Scientist: This site on a gammaproteobacterial carrier domain-containing protein mixes greasy helical side chains with polar groups and an acidic loop. How does a nanobody cover the first without stranding the others?

The target is: MDTSVNAFDELCEWLRVKVKWPEKIPIELNLIEHKVVNSLIFVEFLLMLEEAIGQEIEVDESLQLKVSSLRAVKDNFFT

The starting nanobody is: QVQLVESGGGLVQPGRSLRLSCAASGYLSPGSLIAWYRQAPGKQRELVASIWGPDMPDYADSVKGRFTISRDNGKNTVYLQMNSLKPEDTAVYYCNVPGNSYWGQGTQVTVSS

Predicted starting complex, target first:
Amino acid sequence: MDTSVNAFDELCEWLRVKVKWPEKIPIELNLIEHKVVNSLIFVEFLLMLEEAIGQEIEVDESLQLKVSSLRAVKDNFFT
Amino acid sequence: QVQLVESGGGLVQPGRSLRLSCAASGYLSPGSLIAWYRQAPGKQRELVASIWGPDMPDYADSVKGRFTISRDNGKNTVYLQMNSLKPEDTAVYYCNVPGNSYWGQGTQVTVSS
């Protein structure tokens, strides 16, 4: 059950590379509103997130809010 | 885990259309993320289209502009409308949700002159 900063940082770097962002993605940036991540990429991102936290994630309407930014991901899934 | 059943495939000529259906056993949340995949013989399964909730669809570049994913919130069903079909679209098509290890039998789409 490694929910360390390393796991979150690795997930963030994976996403940065996936979307070809030139630097670290700002933690407060809304990933959906600015089309940084589309739903195809979210399919893969959610699998990576589940692996990182070792838990299944409910995929419902509340999930969009919980993953709307990297800060939201950190606050909701990495403590 | 949810079970998803695909249907609507068939043999069609290039340029024609097909509509695939993805029916879930049990309840699918209106906000769920559902994706269509396809697998051609000898190739890895590839992601084709996804829809998150009622109105956030996205598509692989190879099908963008030709395929449309949609869902009927009242029928627990997701659709893939496939227009302007090409021989390279020939594959078994599957639908699933992220993290679900159960895959249906899929539905065969064959596009041949």

Colleague: We can compare mutations, each made on the best design so far, the template. All structures and outcomes here are computed, with nothing measured by experiment. Numbering runs sequentially along each chain rather than following an antibody scheme.

Scientist: Give me a call on leucine in place of the binder's Ile51, in CDR2: keep, cut, or indifferent?

Colleague: Cut; predicted binding worsens. Ile51 only grazes target Ser39, and the variant has no reliable pose, so the contacts leave this unexplained.

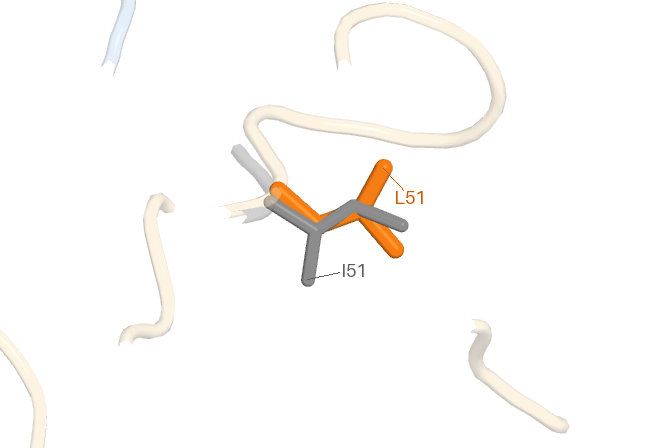
Leucine in place of Ile51, with no target residue near enough to draw; close-ups show old side chains gray, new ones orange and target residues blue. Throughout, dashed lines are the polar contacts of just the one model drawn; the discussion ignores those that don't recur across predictions.

Scientist: Rate isoleucine in place of Leu33, in CDR1: helps, hurts, or neutral?

Colleague: Hurts badly, by prediction. Leu33 rests against target Phe42 and Val43, whereas the variant finds no dependable placement. Equal greasiness apparently cannot make up for a different shape.

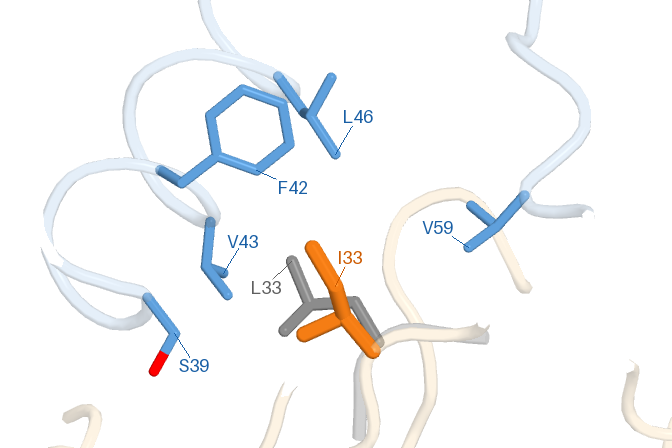
Isoleucine in place of Leu33, with target Ser39, Phe42, Val43, Leu46 and Val59.

Scientist: Tell me plainly whether glutamate in place of CDR1's Ser32 helps or harms binding.

Colleague: Harms predicted binding severely. Ser32 brushes target Val59, and the mutation leaves the pose uncertain. A longer, negative side chain may sit poorly near target Asp60.

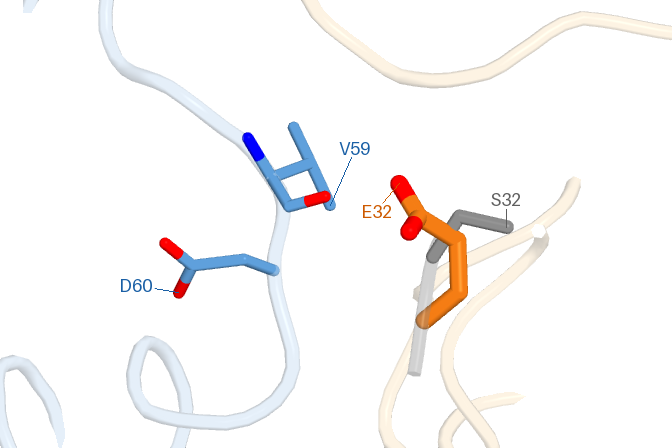
Glutamate in place of Ser32, with target Val59 and Asp60.

Scientist: Your call on lysine in place of Ser29, in the same loop?

Colleague: Cut; modelled binding worsens sharply. Ser29 skims target Val59, Asp60 and Glu61. Opposite charges might attract, but no convincing complex emerges, perhaps because lysine is too large.

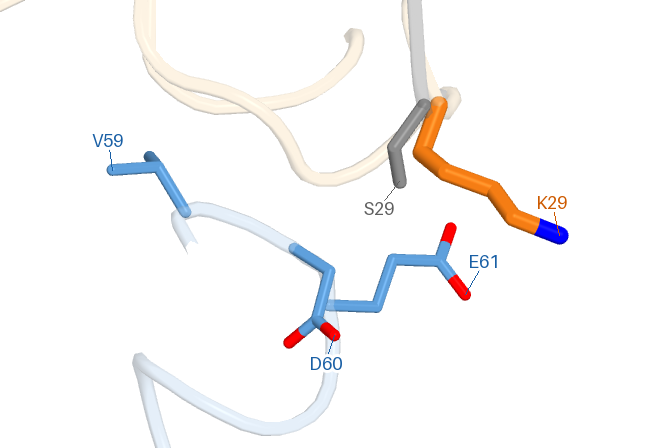
Lysine in place of Ser29, laid onto the earlier pose, with target Val59, Asp60 and Glu61.

Scientist: Rate asparagine in place of Ser32.

Colleague: Hurts predicted binding, though less than glutamate. Serine's light touch on target Val59 again gives way to an unreliable pose. Asparagine is uncharged, so size may matter too.

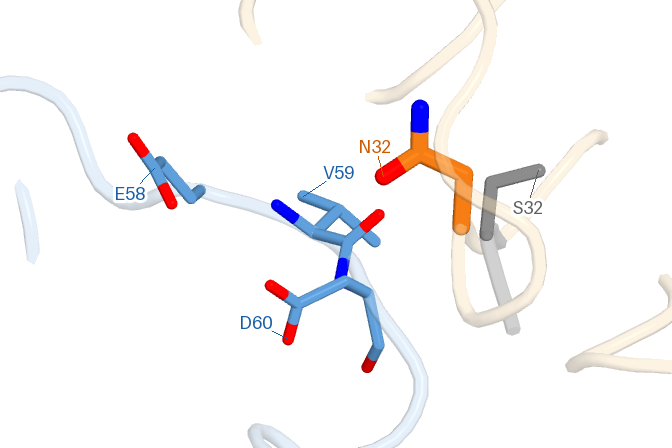
Asparagine in place of Ser32, laid onto the earlier pose, with target Glu58, Val59 and Asp60.

Scientist: Does asparagine in place of Ser29 help or harm?

Colleague: Harms, in the model, though less than lysine. The variant cannot be placed with confidence. Both replacements outgrow serine, suggesting little room beside the target's acidic loop.

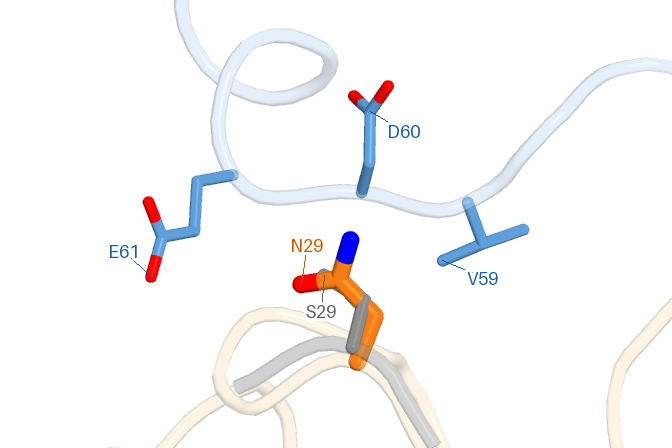
Asparagine in place of Ser29, with target Val59, Asp60 and Glu61.

Scientist: Keep or cut leucine in place of Ala35, at the end of CDR1?

Colleague: Cut; predicted binding falls steeply. Ala35 just reaches target Val43, and the variant has no trustworthy pose. Leucine may crowd the interface or the binder's own side chains.

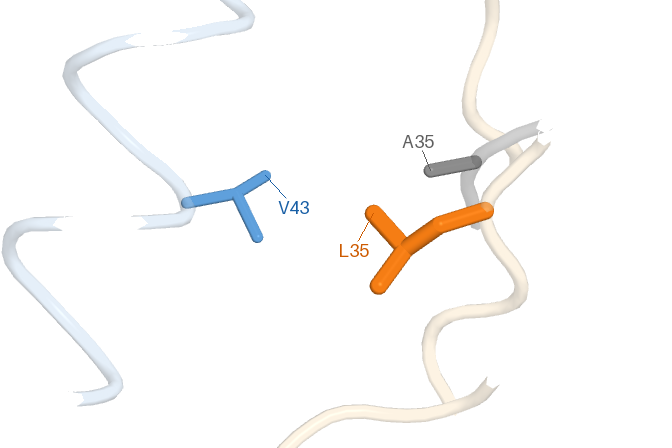
Leucine in place of Ala35, with target Val43.

Scientist: Rate valine in place of CDR2's Asp58.

Colleague: Hurts greatly, by prediction. Asp58 lies against target Asn38, Ser39 and Leu40, hydrogen bonding to Ser39's side chain and backbone. Valine yields no settled pose; its branched hydrocarbon may fit this partly polar spot badly.

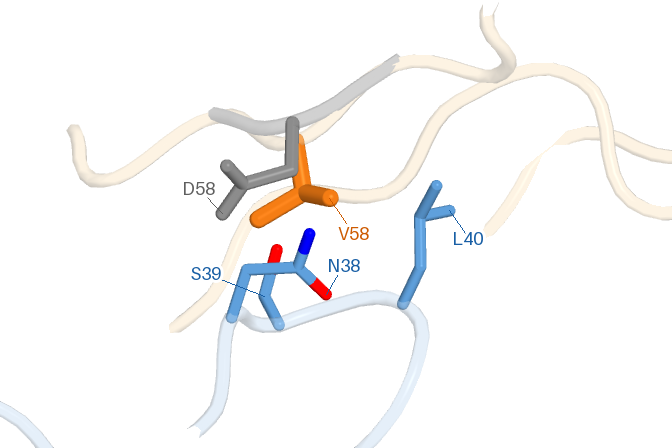
Valine in place of Asp58, laid onto the earlier pose, with target Asn38, Ser39 and Leu40.

Scientist: Tell me plainly about tyrosine in place of Leu33.

Colleague: It harms modelled binding severely. No credible pose replaces leucine's fit against target Phe42 and Val43. The ring is probably too bulky.

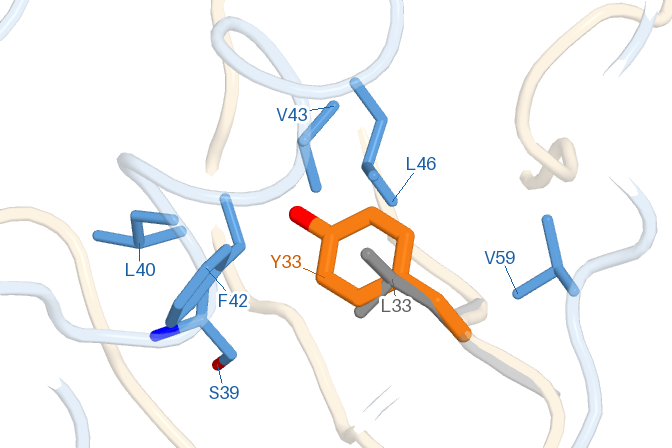
Tyrosine in place of Leu33, laid onto the earlier pose, with target Ser39, Leu40, Phe42, Val43, Leu46 and Val59.

Scientist: Give me a call on alanine in place of CDR1's Gly31.

Colleague: Keep; predicted binding improves, and this becomes the template. Glycine hardly meets target Asp60 and Glu61, while alanine nestles against Glu61. The methyl group plausibly fills a small gap and may steady the loop.

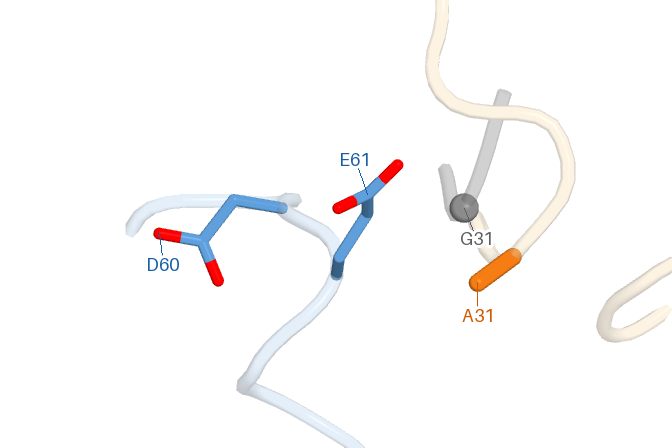
Alanine in place of Gly31, with target Asp60 and Glu61.

Scientist: Rate alanine in place of CDR2's Tyr59.

Colleague: Helps, by prediction, so it joins Ala31 in the template. Either residue only grazes target Leu40, so the effect looks indirect. Binder Ser50 gains a backbone hydrogen bond to target Ser39, binder Met56 packs against that serine, and target Leu46 trades contact with binder Pro98 for Trp52. Removing the ring may let CDR2 settle differently.

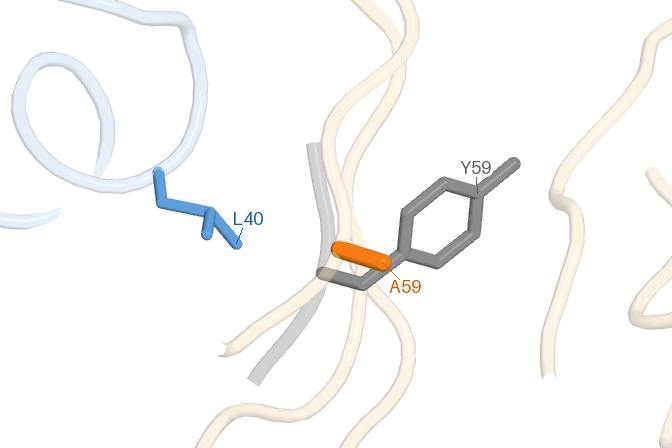
Alanine in place of Tyr59, with target Leu40.

Scientist: On that template, does threonine in place of Leu33 help or harm?

Colleague: Harms predicted binding heavily, leaving no dependable pose. Shorter and more polar, threonine probably cannot cover target Phe42 and Val43 as leucine does.

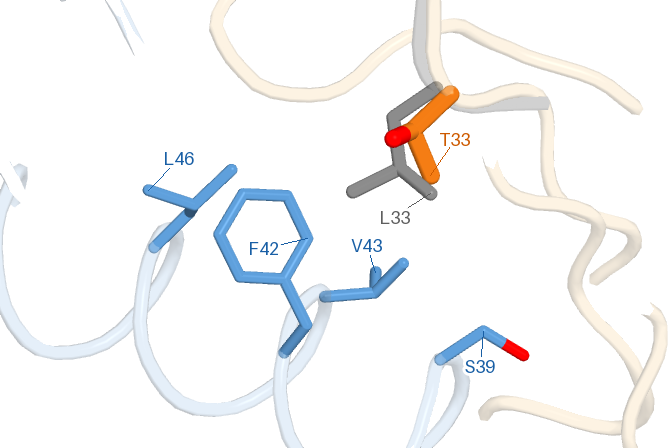
Threonine in place of Leu33, with target Ser39, Phe42, Val43 and Leu46.

Scientist: Your call on phenylalanine in place of Leu33?

Colleague: Cut; computed binding worsens sharply, again without a reliable pose. With isoleucine, tyrosine and threonine also losing, the patch at target Phe42 and Val43 seems to need leucine's particular shape.

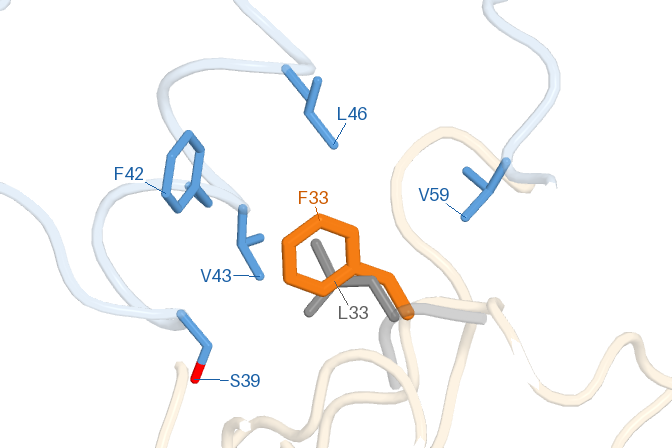
Phenylalanine in place of Leu33, with target Ser39, Phe42, Val43, Leu46 and Val59.

Scientist: Rate glycine in place of CDR2's Ser50.

Colleague: Hurts badly, in the prediction. Ser50 presses against target Ser39 and hydrogen bonds to its side chain and to the backbone of Ser39 and Leu40. Glycine retains only the bond from its own backbone to Ser39. Binder Leu33, Trp52 and Pro98 shift their packing, evidently without compensating for the hydroxyl.

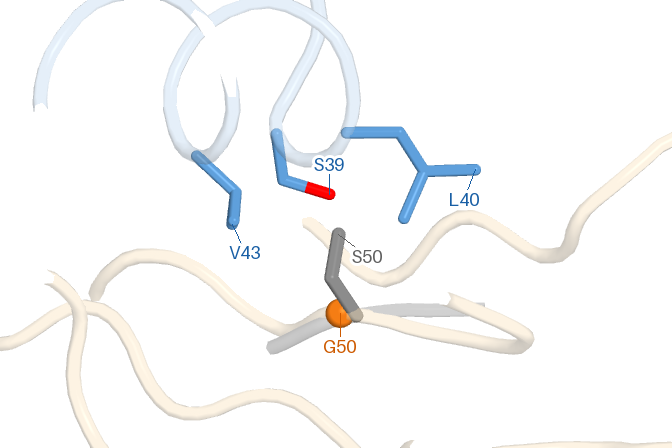
Glycine in place of Ser50, with target Ser39, Leu40 and Val43.

Scientist: Tell me plainly whether phenylalanine in place of CDR3's Pro98 helps or harms.

Colleague: Helps predicted binding greatly, and it enters the template. Proline contacts target Val43 and Leu47; phenylalanine spans target Leu46, Leu47, Glu50 and Val59. The ring likely buries greasy surface beyond proline's reach. Binder Trp52 also exchanges target Leu46 for Val59 and gains a backbone hydrogen bond to target Gln64.

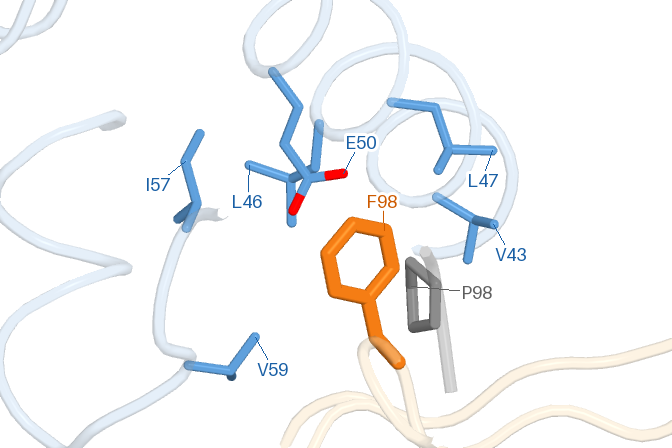
Phenylalanine in place of Pro98, with target Val43, Leu46, Leu47, Glu50, Ile57 and Val59.

Scientist: Keep or cut leucine in place of Asp58?

Colleague: Cut; modelled binding drops steeply. Aspartate hydrogen bonds to target Ser39 between Asn38 and Leu40, while leucine, like valine, gives no credible pose. Lost bonds or greasy bulk could be responsible.

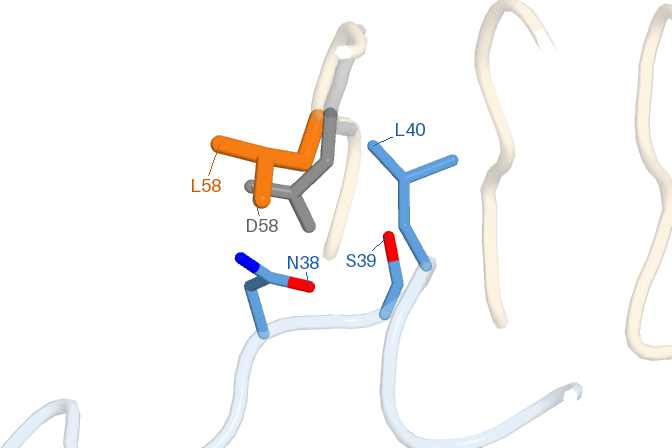
Leucine in place of Asp58, laid among target Asn38, Ser39 and Leu40.

Scientist: Rate alanine in place of Asp58.

Colleague: Neutral, by prediction, so Asp58 stays. Alanine loses both hydrogen bonds but still meets target Asn38 and Leu40. Binder Ser50 picks up a bond to target Ser39's backbone, while binder Trp52 loses its bond to target Gln64 and binder Met56 leaves target Phe42. Aspartate's bonds therefore seem dispensable here, which points to branched, greasy bulk as the trouble with valine and leucine.

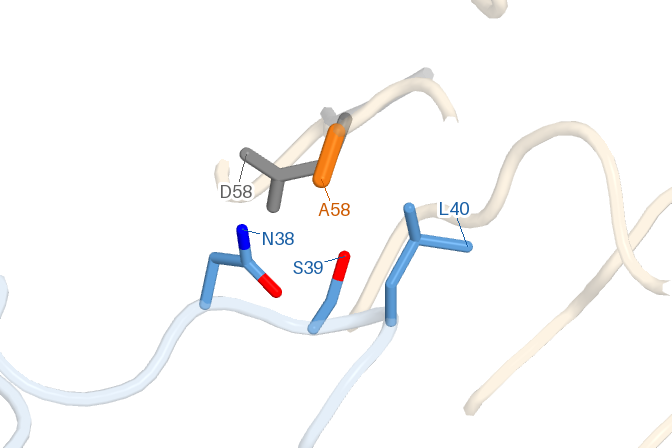
Alanine in place of Asp58, with target Asn38, Ser39 and Leu40.

Scientist: Does leucine in place of Ile51 help or harm on the present template?

Colleague: Neither, really; predicted binding is flat, and Ile51 stays. Both residues merely brush target Ser39. This mutation hurts the starting design, so the improved interface may be more forgiving.

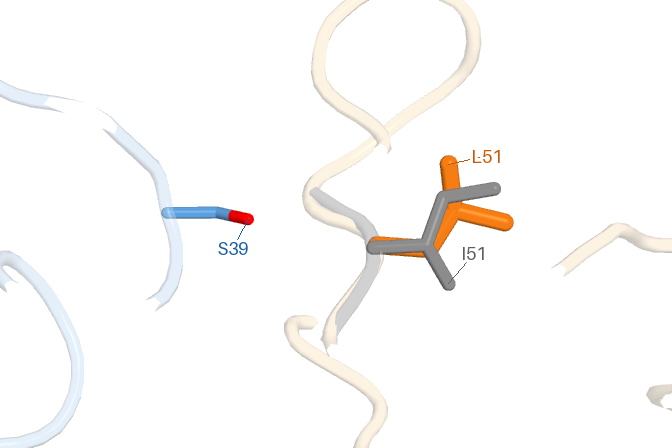
Leucine in place of Ile51, with target Ser39.

Scientist: Give me a call on valine in place of Ser50.

Colleague: Cut; predicted binding worsens. Valine packs against target Ser39, Leu40 and Val43 but makes none of serine's hydrogen bonds. Binder Asp58 trades its bond to Ser39's backbone for one to target Asn38, and binder Trp52 and Met56 each lose a contact. Together with the glycine round, this suggests that filling the space cannot fully replace the hydroxyl.

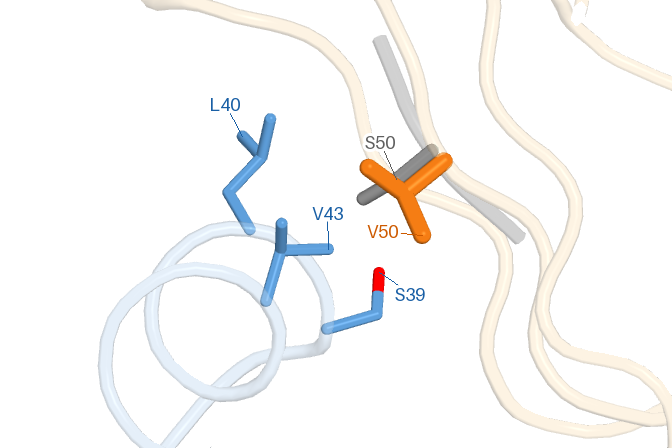
Valine in place of Ser50, with target Ser39, Leu40 and Val43.

Scientist: Which design comes out best overall?

Colleague: The template with alanine in place of Gly31 and Tyr59, and phenylalanine in place of Pro98. Its modelled interface is confident, and its predicted binding is far better than the starting design's.

Its sequence is: QVQLVESGGGLVQPGRSLRLSCAASGYLSPASLIAWYRQAPGKQRELVASIWGPDMPDAADSVKGRFTISRDNGKNTVYLQMNSLKPEDTAVYYCNVFGNSYWGQGTQVTVSS

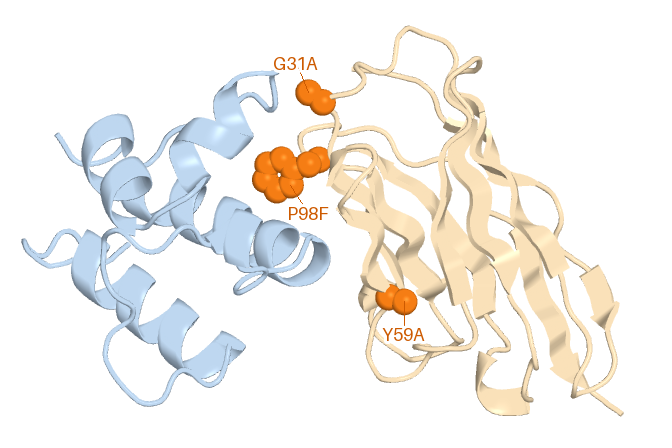
The final complex, target pale blue and binder pale orange, with side chains that differ from the start as orange spheres.

Scientist: So what does this target want from a binder?

Colleague: The predictions favor well-fitted hydrophobic packing around a polar anchor. Binder position 98 suits an aromatic ring over target Leu46, Leu47, Glu50 and Val59, position 33 needs leucine beside target Val43, and position 50 wants serine's hydroxyl at target Ser39 and Leu40. Binder Trp52, Met56 and framework Leu47 supply further packing, though no round varies them.

Elsewhere on the binder, the predictions favor small residues: alanine at 31 against the acidic loop, alanine at 59, and aspartate or alanine at 58. They argue against enlarging Ser29, Ser32 or Ala35, putting branched hydrophobes at 58, or giving up Leu33 or Ser50.